Editing a minibinder against FliT

The target was the protein FliT from Neptunomonas.

Target sequence: MLAIIKQVFDITQEINQLCLNNEWQKIEQLQANRAQLIQQAEQLSIPDNESSSLEIDRLIREIQKTDALMMPKITQQIQALANERKKATQGAKMTKAYQST

Starting binder, a 91-residue minibinder: MEEEEIERIRKRIKKIIGSVGEEEAEDLRLLLILIASRFYVFRRRARDSPDPKYIKEVKEFIKFVERSIERFSEEIRIVFEEAMEILIEEI

The predicted pose of the binder on its target:
């Protein structure tokens, strides 16, 4: 578990750096990678080791703190990009409606 | 000891996590891992030395969890509150 939580932390820091640099292109893939790791961690047992359990606690608190600062900005930016794609797709009009039927 | 009750509440939490949006589910999964990690430490420390300081830390952690789930639906809050009650009784 600890190794996976460390990977989640590292990806969180990378997303935060991209957010601070206004580099949105990679963020969706990194979020998907992180979500998969969090799901894997949920399936694991807590290590039978106090030091590892305290480190997991510390890392998750750091992840939560970073998320609270960056995630509102990321959500807003992703929504804005989706709206721009929707406007562009309206110009192509037949594509999505026929495919979803 | 109380492993059966813990496993039952974990299954209920996993069900509820499956019923919410992906962003909310991720937050709840992290919170679940955090709760499990923290209570592992509380149980070991309580066994080694019953110290009033650890009781205060448990109470403060309960308040932290309550604040963390405040933005979620009543159904989610109830399940997490029940989980906390079960875990507290094991200390």
């Amino acid at each position: 578990m600890l190794a996976i939580i460390k990977q989640v932390f590292d990806i969180t820091q990378e997303i935060n750096q991209l957010c601070l640099n206004n580099e949105w292109q990679k963020i969706e893939q990194l979020q998907a990678n992180r979500a998969q790791l969090i799901q894997q961690a949920e399936q694991l047992s807590i290590p039978d080791n106090e030091s590892s359990s305290l480190e997991i606690d510390r890392l998750i608190r750091e992840i939560q703190k970073t998320d609270a600062l960056m995630m509102p900005k990321i959500t807003q930016q992703i929504q804005a990009l989706a709206n721009e794609r929707k406007k562009a797709t309206q110009g192509a009009k037949m594509t999505k409606a026929y495919q979803s039927t | 000891m109380e492993e059966e009750e813990i496993e039952r509440i974990r299954k209920r939490i996993k069900k509820i996590i499956g019923s919410v949006g992906e962003e909310e589910a991720e937050d709840l999964r992290l919170l679940l891992i955090l709760i499990a990690s923290r209570f592992y430490v509380f149980r070991r420390r309580a066994r080694d030395s019953p110290d009033p300081k650890y009781i205060k830390e448990v109470k403060e952690f309960i308040k932290f969890v309550e604040r963390s789930i405040e933005r979620f639906s009543e159904e989610i809050r109830i399940v997490f509150e029940e989980a906390m009650e079960i875990l507290i009784e094991e200390i």

Every structure and every change in binding described here came from a computational model judging predicted interfaces, and none was measured.

We began with V41R/R45T, which ranked lower than the starting design, our first incumbent. The binder's Val41 had rested against the target's Glu50 and Leu54, but arginine kept only Leu54. Threonine at 45 gave up a salt bridge to Glu50. Both edits let go of the same glutamate, which may explain the loss.

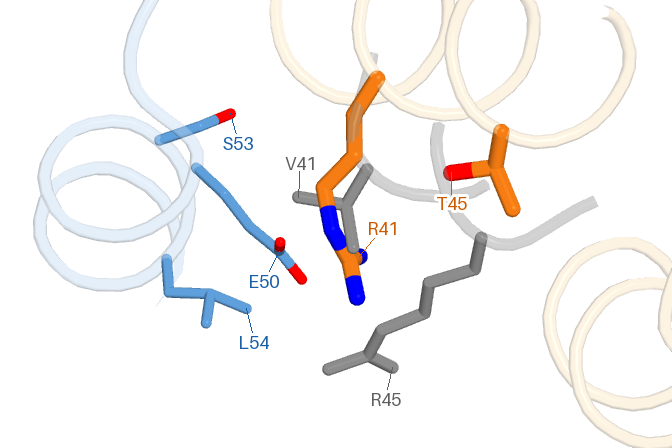
V41R/R45T beside the target's Glu50, Ser53 and Leu54, with old side chains in gray, new ones in orange and target residues in blue. Each close-up shows one of several predicted models, with close polar atoms joined by dashes; some don't hold up in repeat predictions, and the text doesn't count them.

The second trial, L30F/R38E, scored far below the incumbent. The binder's Leu30 had packed against the target's Ile38, and its Arg38 had paired with Asp57. The model could not place the variant with confidence, so we can only suspect crowding by the ring or repulsion between glutamate and Asp57.

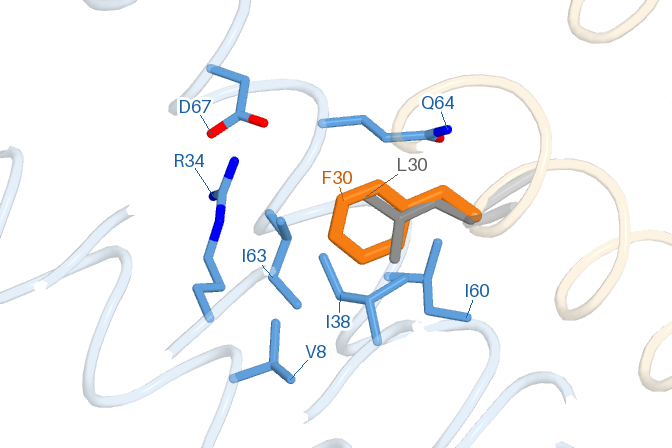
L30F with the target's Ile38, Ile60, Ile63 and Gln64.

Y40H was predicted to be tolerated, with no real change in rank. The binder's Tyr40 had lain along a target loop, hydrogen bonding to Asp48 and the backbone of Asn49. Histidine still touched Ile46 and Asp48 and bonded to the backbone of Pro47 instead, apparently a fair exchange. The incumbent stayed.

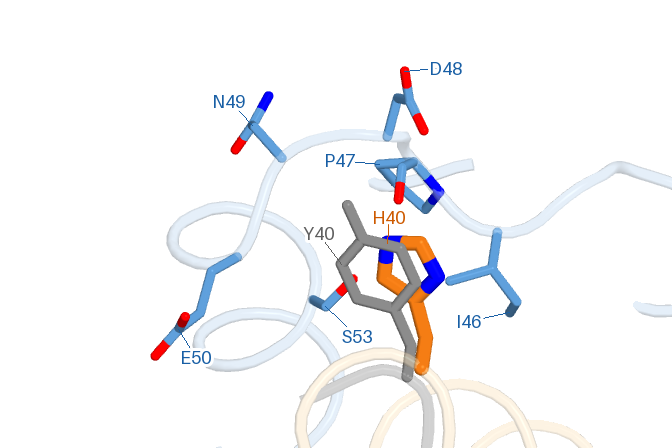
Y40H with the target's Ile46, Pro47, Asp48 and Asn49.

With L34I/R45I, the binder was less likely to bind, by the model. Its Leu34 had touched the target's Asp57 and Ile60, while isoleucine reached only Ile60. Position 45 again lost its salt bridge to Glu50. That bridge was now a suspect twice over, though never removed on its own.

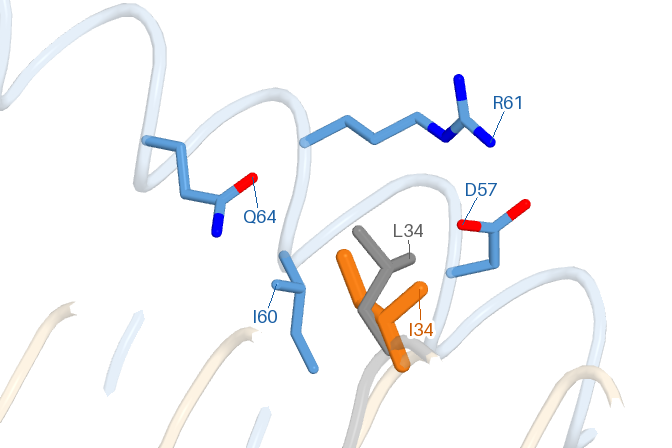
L34I with the target's Asp57, Ile60 and Arg61.

Next came R38M/V41L, which scored above the incumbent and replaced it. The binder's Arg38 had paired with the target's Asp57, but also sat near the like charge of Arg61. Methionine packed against Asp57 without that conflict. Leucine at 41 kept Glu50 and Leu54 and added Ser53. Relieved repulsion, fuller packing or both could account for the gain.

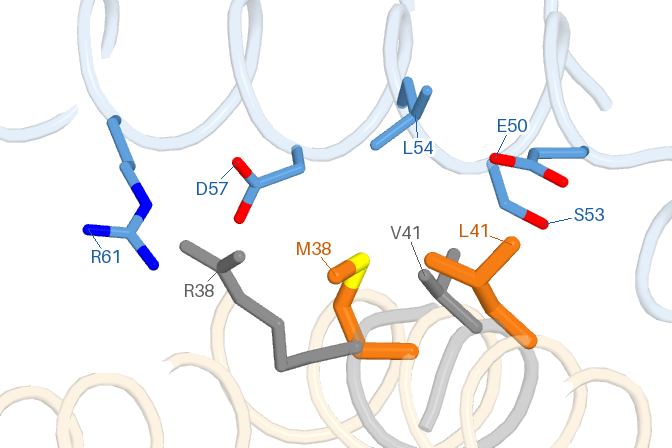
R38M/V41L with the target's Glu50, Ser53, Leu54, Asp57 and Arg61.

S37V was expected to enhance affinity, and it too was carried forward. The binder's Ser37 had hydrogen bonded to the target's Ser53. Valine gave up that bond and nestled against Met1, Ser53 and Ile56. Here a single edit earned the credit, suggesting that this largely greasy patch valued nonpolar packing over a hydrogen bond.

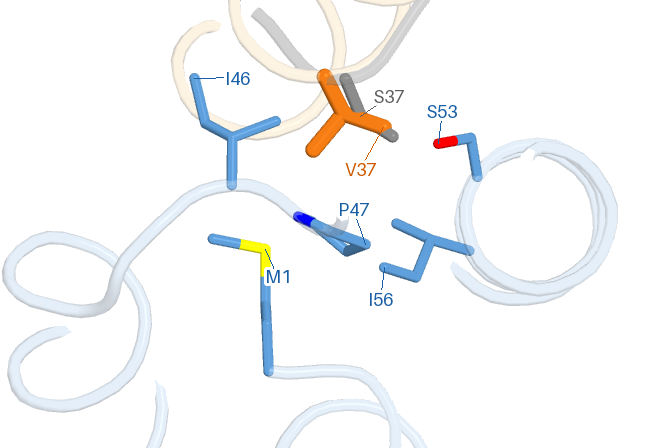
S37V with the target's Met1, Ser53 and Ile56.

D48R/F64R ranked lower than the new incumbent. The binder's Asp48 had made no lasting contact, and arginine there only grazed the target's Glu50. On the binder's third helix, Phe64 had leaned on the target's Arg61. Arginine gained a salt bridge to Asp57 but put positive charge beside Arg61, perhaps recreating the conflict removed at position 38.

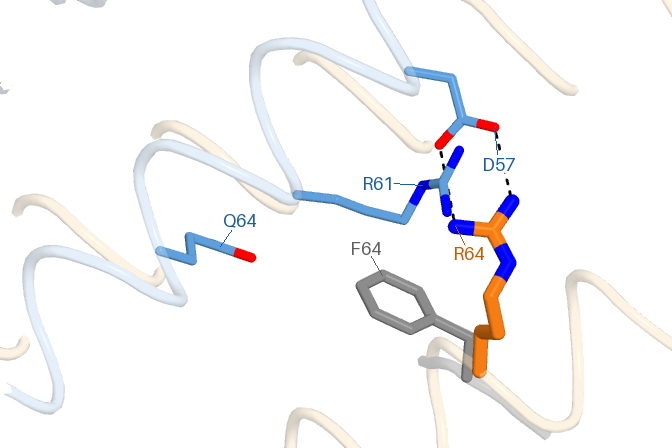
F64R with the target's Asp57, Arg61 and Gln64.

R29S/F64W was predicted to be severely damaging. The binder's Arg29 had lain across the target's Ile38 and formed a salt bridge with Glu42, and serine held neither. The binder docked differently, with Trp64 against the target's Thr75, Ile78 and Gln79, far along the chain from Arg61. Either edit might have caused the move.

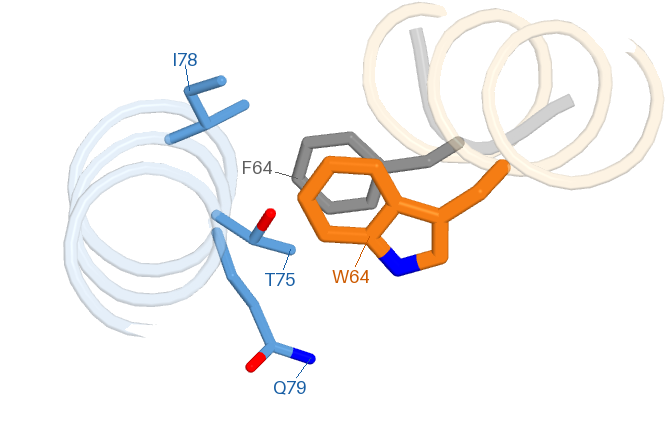
F64W with the target's Thr75, Ile78 and Gln79, the old binder overlaid on the new pose.

R44F alone scored far below the incumbent. The binder's Arg44 had hydrogen bonded to the backbone of the target's Asp48 and touched Asn49. Phenylalanine cannot make that side-chain bond, and it turned up among Ile38, Ile60, Ile63 and Gln64 in another binding arrangement. Plausibly, a polar anchor was lost and the ring favored a greasier site.

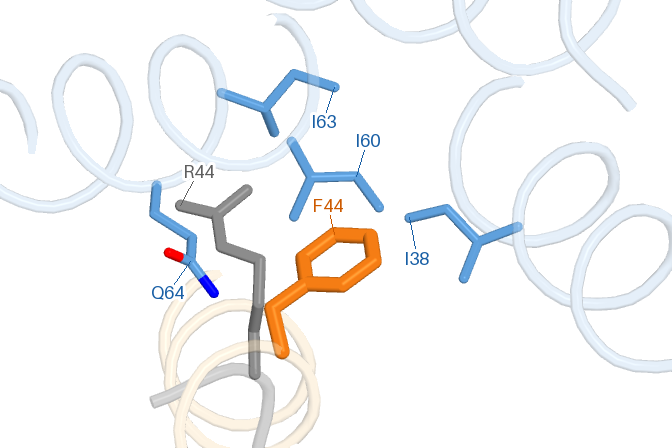
R44F with the target's Ile38, Ile60, Ile63 and Gln64, the old binder overlaid on the new pose.

For E26Q/A36V, the ranking was essentially unchanged, and the incumbent stayed. Glutamine at binder position 26 lost the salt bridge to the target's Arg34 but still packed against Ala35 and Ile38. Valine at 36 touched Ile46, as alanine had. The bridge therefore looked dispensable, unless the valine made up for it.

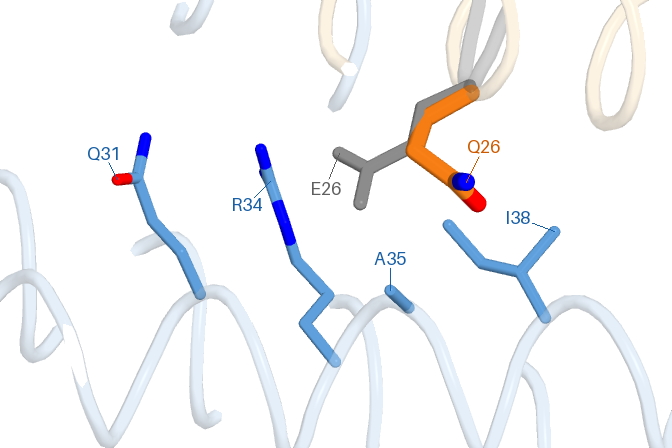
E26Q with the target's Arg34, Ala35 and Ile38.

R29N/R44N was expected to reduce affinity. Both binder arginines lost their partners, Ile38 and Glu42 for one and the Asp48 loop for the other. In a changed orientation, Asn29 merely brushed the target's Gln25, and Asn44 the region around Arg34 and Ile38. Asparagine is polar, but may have been too short to stand in.

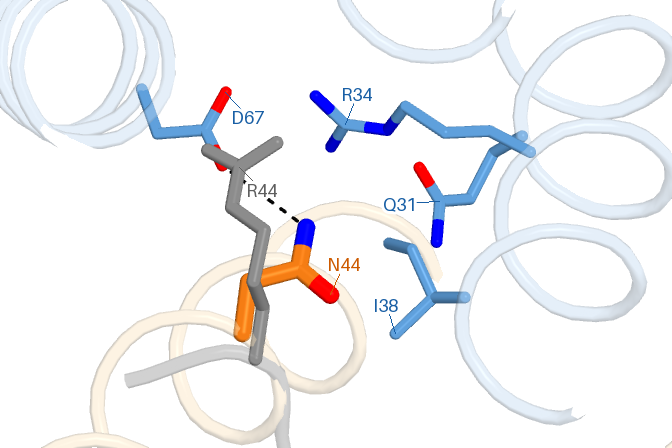
R44N with the target's Gln31, Arg34, Ile38 and Asp67, the old binder overlaid on the new pose.

L30F/L34R ranked lower. The binder's Leu30 had touched the target's Ile38 and Ile60, and phenylalanine added Val8, Ile63 and Gln64. Arginine at 34 kept Ile60 and turned leucine's packing on Asp57 into a salt bridge, but came close to Arg61. More contact did not help, possibly because of that nearby positive charge or the ring's bulk.

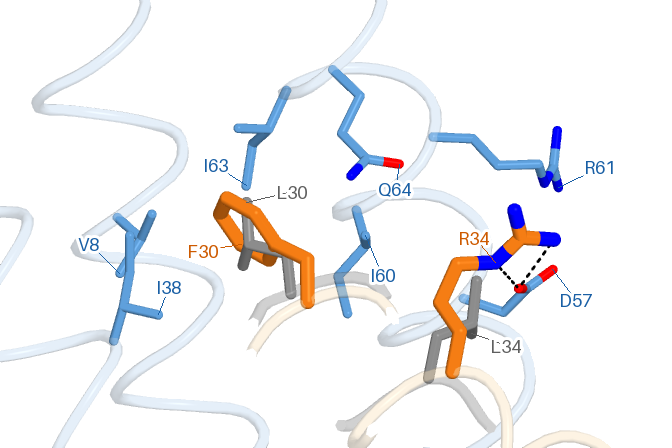
L30F/L34R with the target's Ile38, Asp57, Ile60, Arg61 and Ile63.

D27E/L30V left the design far less likely to bind, by the model, and yielded no reliable complex. The binder's Asp27 had bonded through its backbone to the target's Gln64 while sitting near the like-charged Asp67. Glutamate might have worsened that repulsion, and valine might have fallen short of Ile38 and Ile60, but both are guesses.

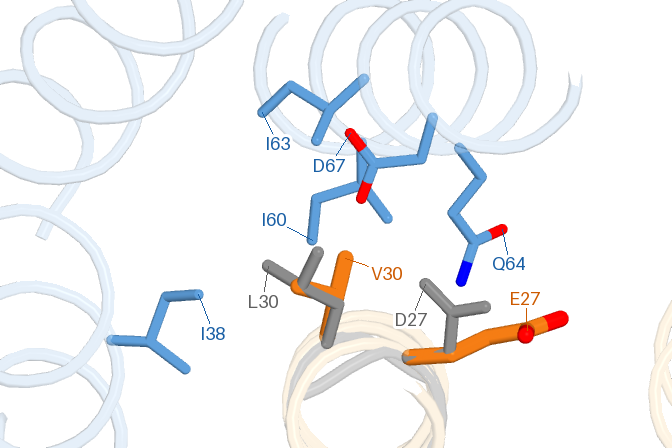
D27E/L30V overlaid on the earlier design's pose, with the target's Ile38, Ile60, Gln64 and Asp67.

K14R/L34A was predicted to be advantageous and became the incumbent. Lys14, on the binder's first helix, had no stable contact by this stage. Arginine packed against the target's Glu42, formed a salt bridge and bonded to its backbone. The binder's Arg10 joined in, engaging Glu42 and the backbone of Leu44. Alanine at 34 kept Ile60 and released Asp57. The arginine network is an attractive explanation, but neither edit was tested alone.

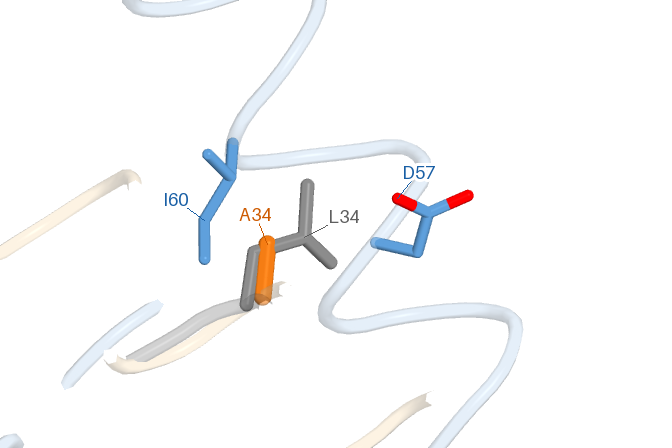
L34A with the target's Asp57 and Ile60.

R10A/A36S scored below that design. Alanine erased the hold of the binder's Arg10 on the target's Glu42, Leu44 and Ile46. Position 36 had also packed on Ile46, but the binder settled differently and serine there bonded to Gln31. Weakening both contacts with Ile46 may have helped dislodge it.

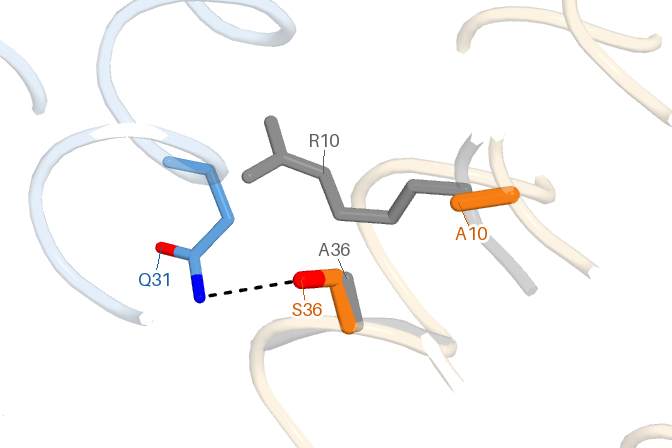
R10A/A36S with the target's Gln31, the old binder overlaid on the new pose.

Y40S came out level with the incumbent, which stayed. Tyrosine's packing on the target's Ile46 and Asp48 and its hydrogen bond to Asp48 gave way to a faint touch on Ile46 and Pro47. Together with the histidine result, this suggested that binder position 40 contributed less than its contacts implied.

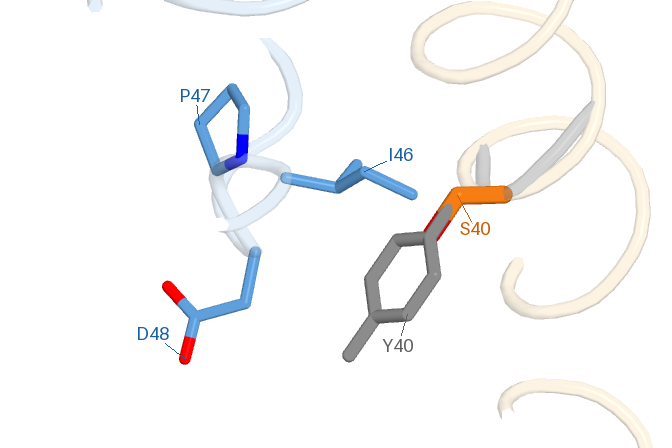
Y40S with the target's Ile46, Pro47 and Asp48.

The model expected R29G/L32F to reduce affinity. The binder's Arg29 had been packing on the target's Ile38 and Gln39, and glycine scarcely reached the surface. Phenylalanine at 32 lost leucine's contact with Glu42, and the binder's Arg10 lost much of its grip. Glycine also tends to destabilize helices, which may have contributed.

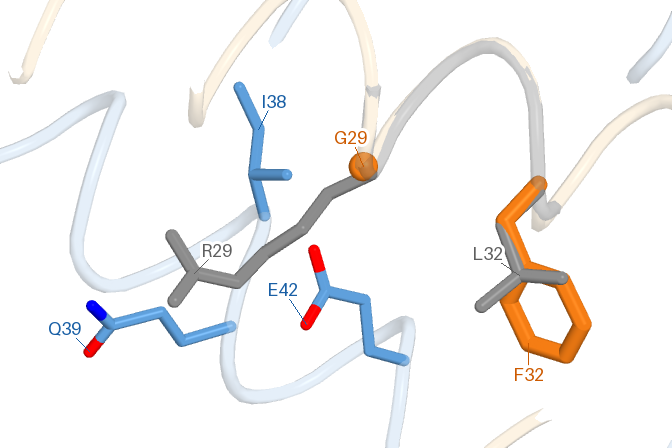
R29G/L32F with the target's Ile38, Gln39 and Glu42.

R29N, this time by itself, ranked far lower. The binder adopted another orientation, with asparagine against the target's Glu28 instead of Ile38 and Gln39. This isolated position 29. Since Arg29 no longer formed a salt bridge in the incumbent, its value probably lay partly in the packing of its long side chain, which serine, glycine and asparagine all lack.

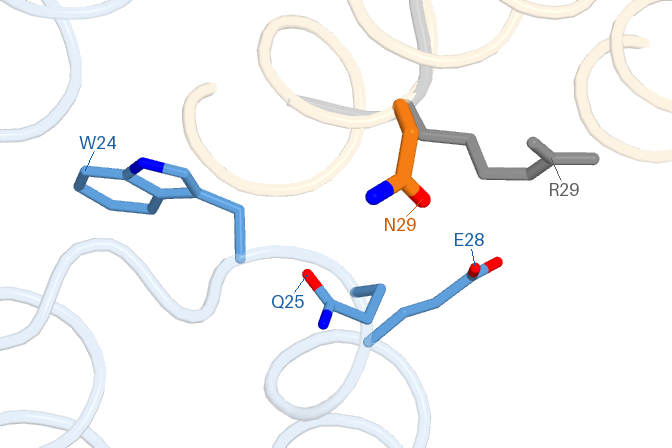
R29N with the target's Trp24, Gln25 and Glu28, the old binder overlaid on the new pose.

E23M/E26N scored far below the incumbent. Methionine at binder position 23 packed on the target's Met71, which glutamate had only skimmed. Asparagine at 26 kept Ala35 and Ile38 but lost the bridge to Arg34. The binder shifted, and its Arg10 lost contacts. Because glutamine had shed the same bridge without apparent cost, the local contacts do not readily explain so large a drop.

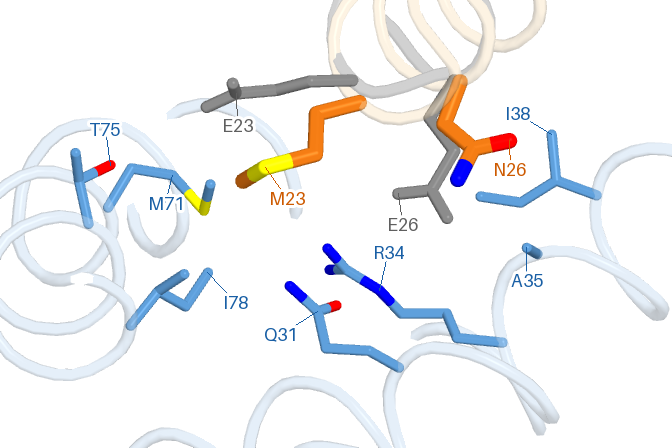
E23M/E26N with the target's Arg34, Ala35, Ile38 and Met71.

The best design was therefore the one from the fourteenth trial, carrying K14R/L34A/S37V/R38M/V41L. It ranked far higher than the start, and its interface was predicted with confidence.

Final sequence: MEEEEIERIRKRIRKIIGSVGEEEAEDLRLLLIAIAVMFYLFRRRARDSPDPKYIKEVKEFIKFVERSIERFSEEIRIVFEEAMEILIEEI

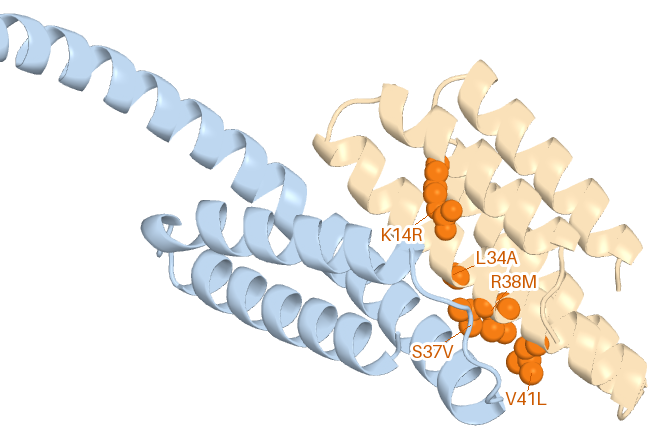
The whole final complex, with the target in pale blue, the binder in pale orange and side chains that differ from the start as orange spheres.

So what did this target want? The predictions favored a largely nonpolar face on the binder's second helix: Leu30, Ile33 and a small Ala34 around the target's Ile60, Val37 against Met1 and Ile56, an uncharged Met38 over Asp57, and Leu41 by Ser53 and Leu54. Of these, only Val37 was supported by a single edit, and Ile33 was never varied.

Around that face, the model favored arginines: Arg10 and Arg14 at the target's Glu42, Arg29 across Ile38 and Gln39, Arg44 at Asp48, and Arg45 at Glu50. The evidence was most direct for Arg29 and Arg44, while binder position 40 accepted quite different side chains. The predictions argued against a short side chain at 29 or an aromatic one at 44. More tentatively, since the evidence came from paired edits, they disfavored replacing Leu30 or placing positive charge beside the target's Arg61, even to gain a salt bridge with Asp57.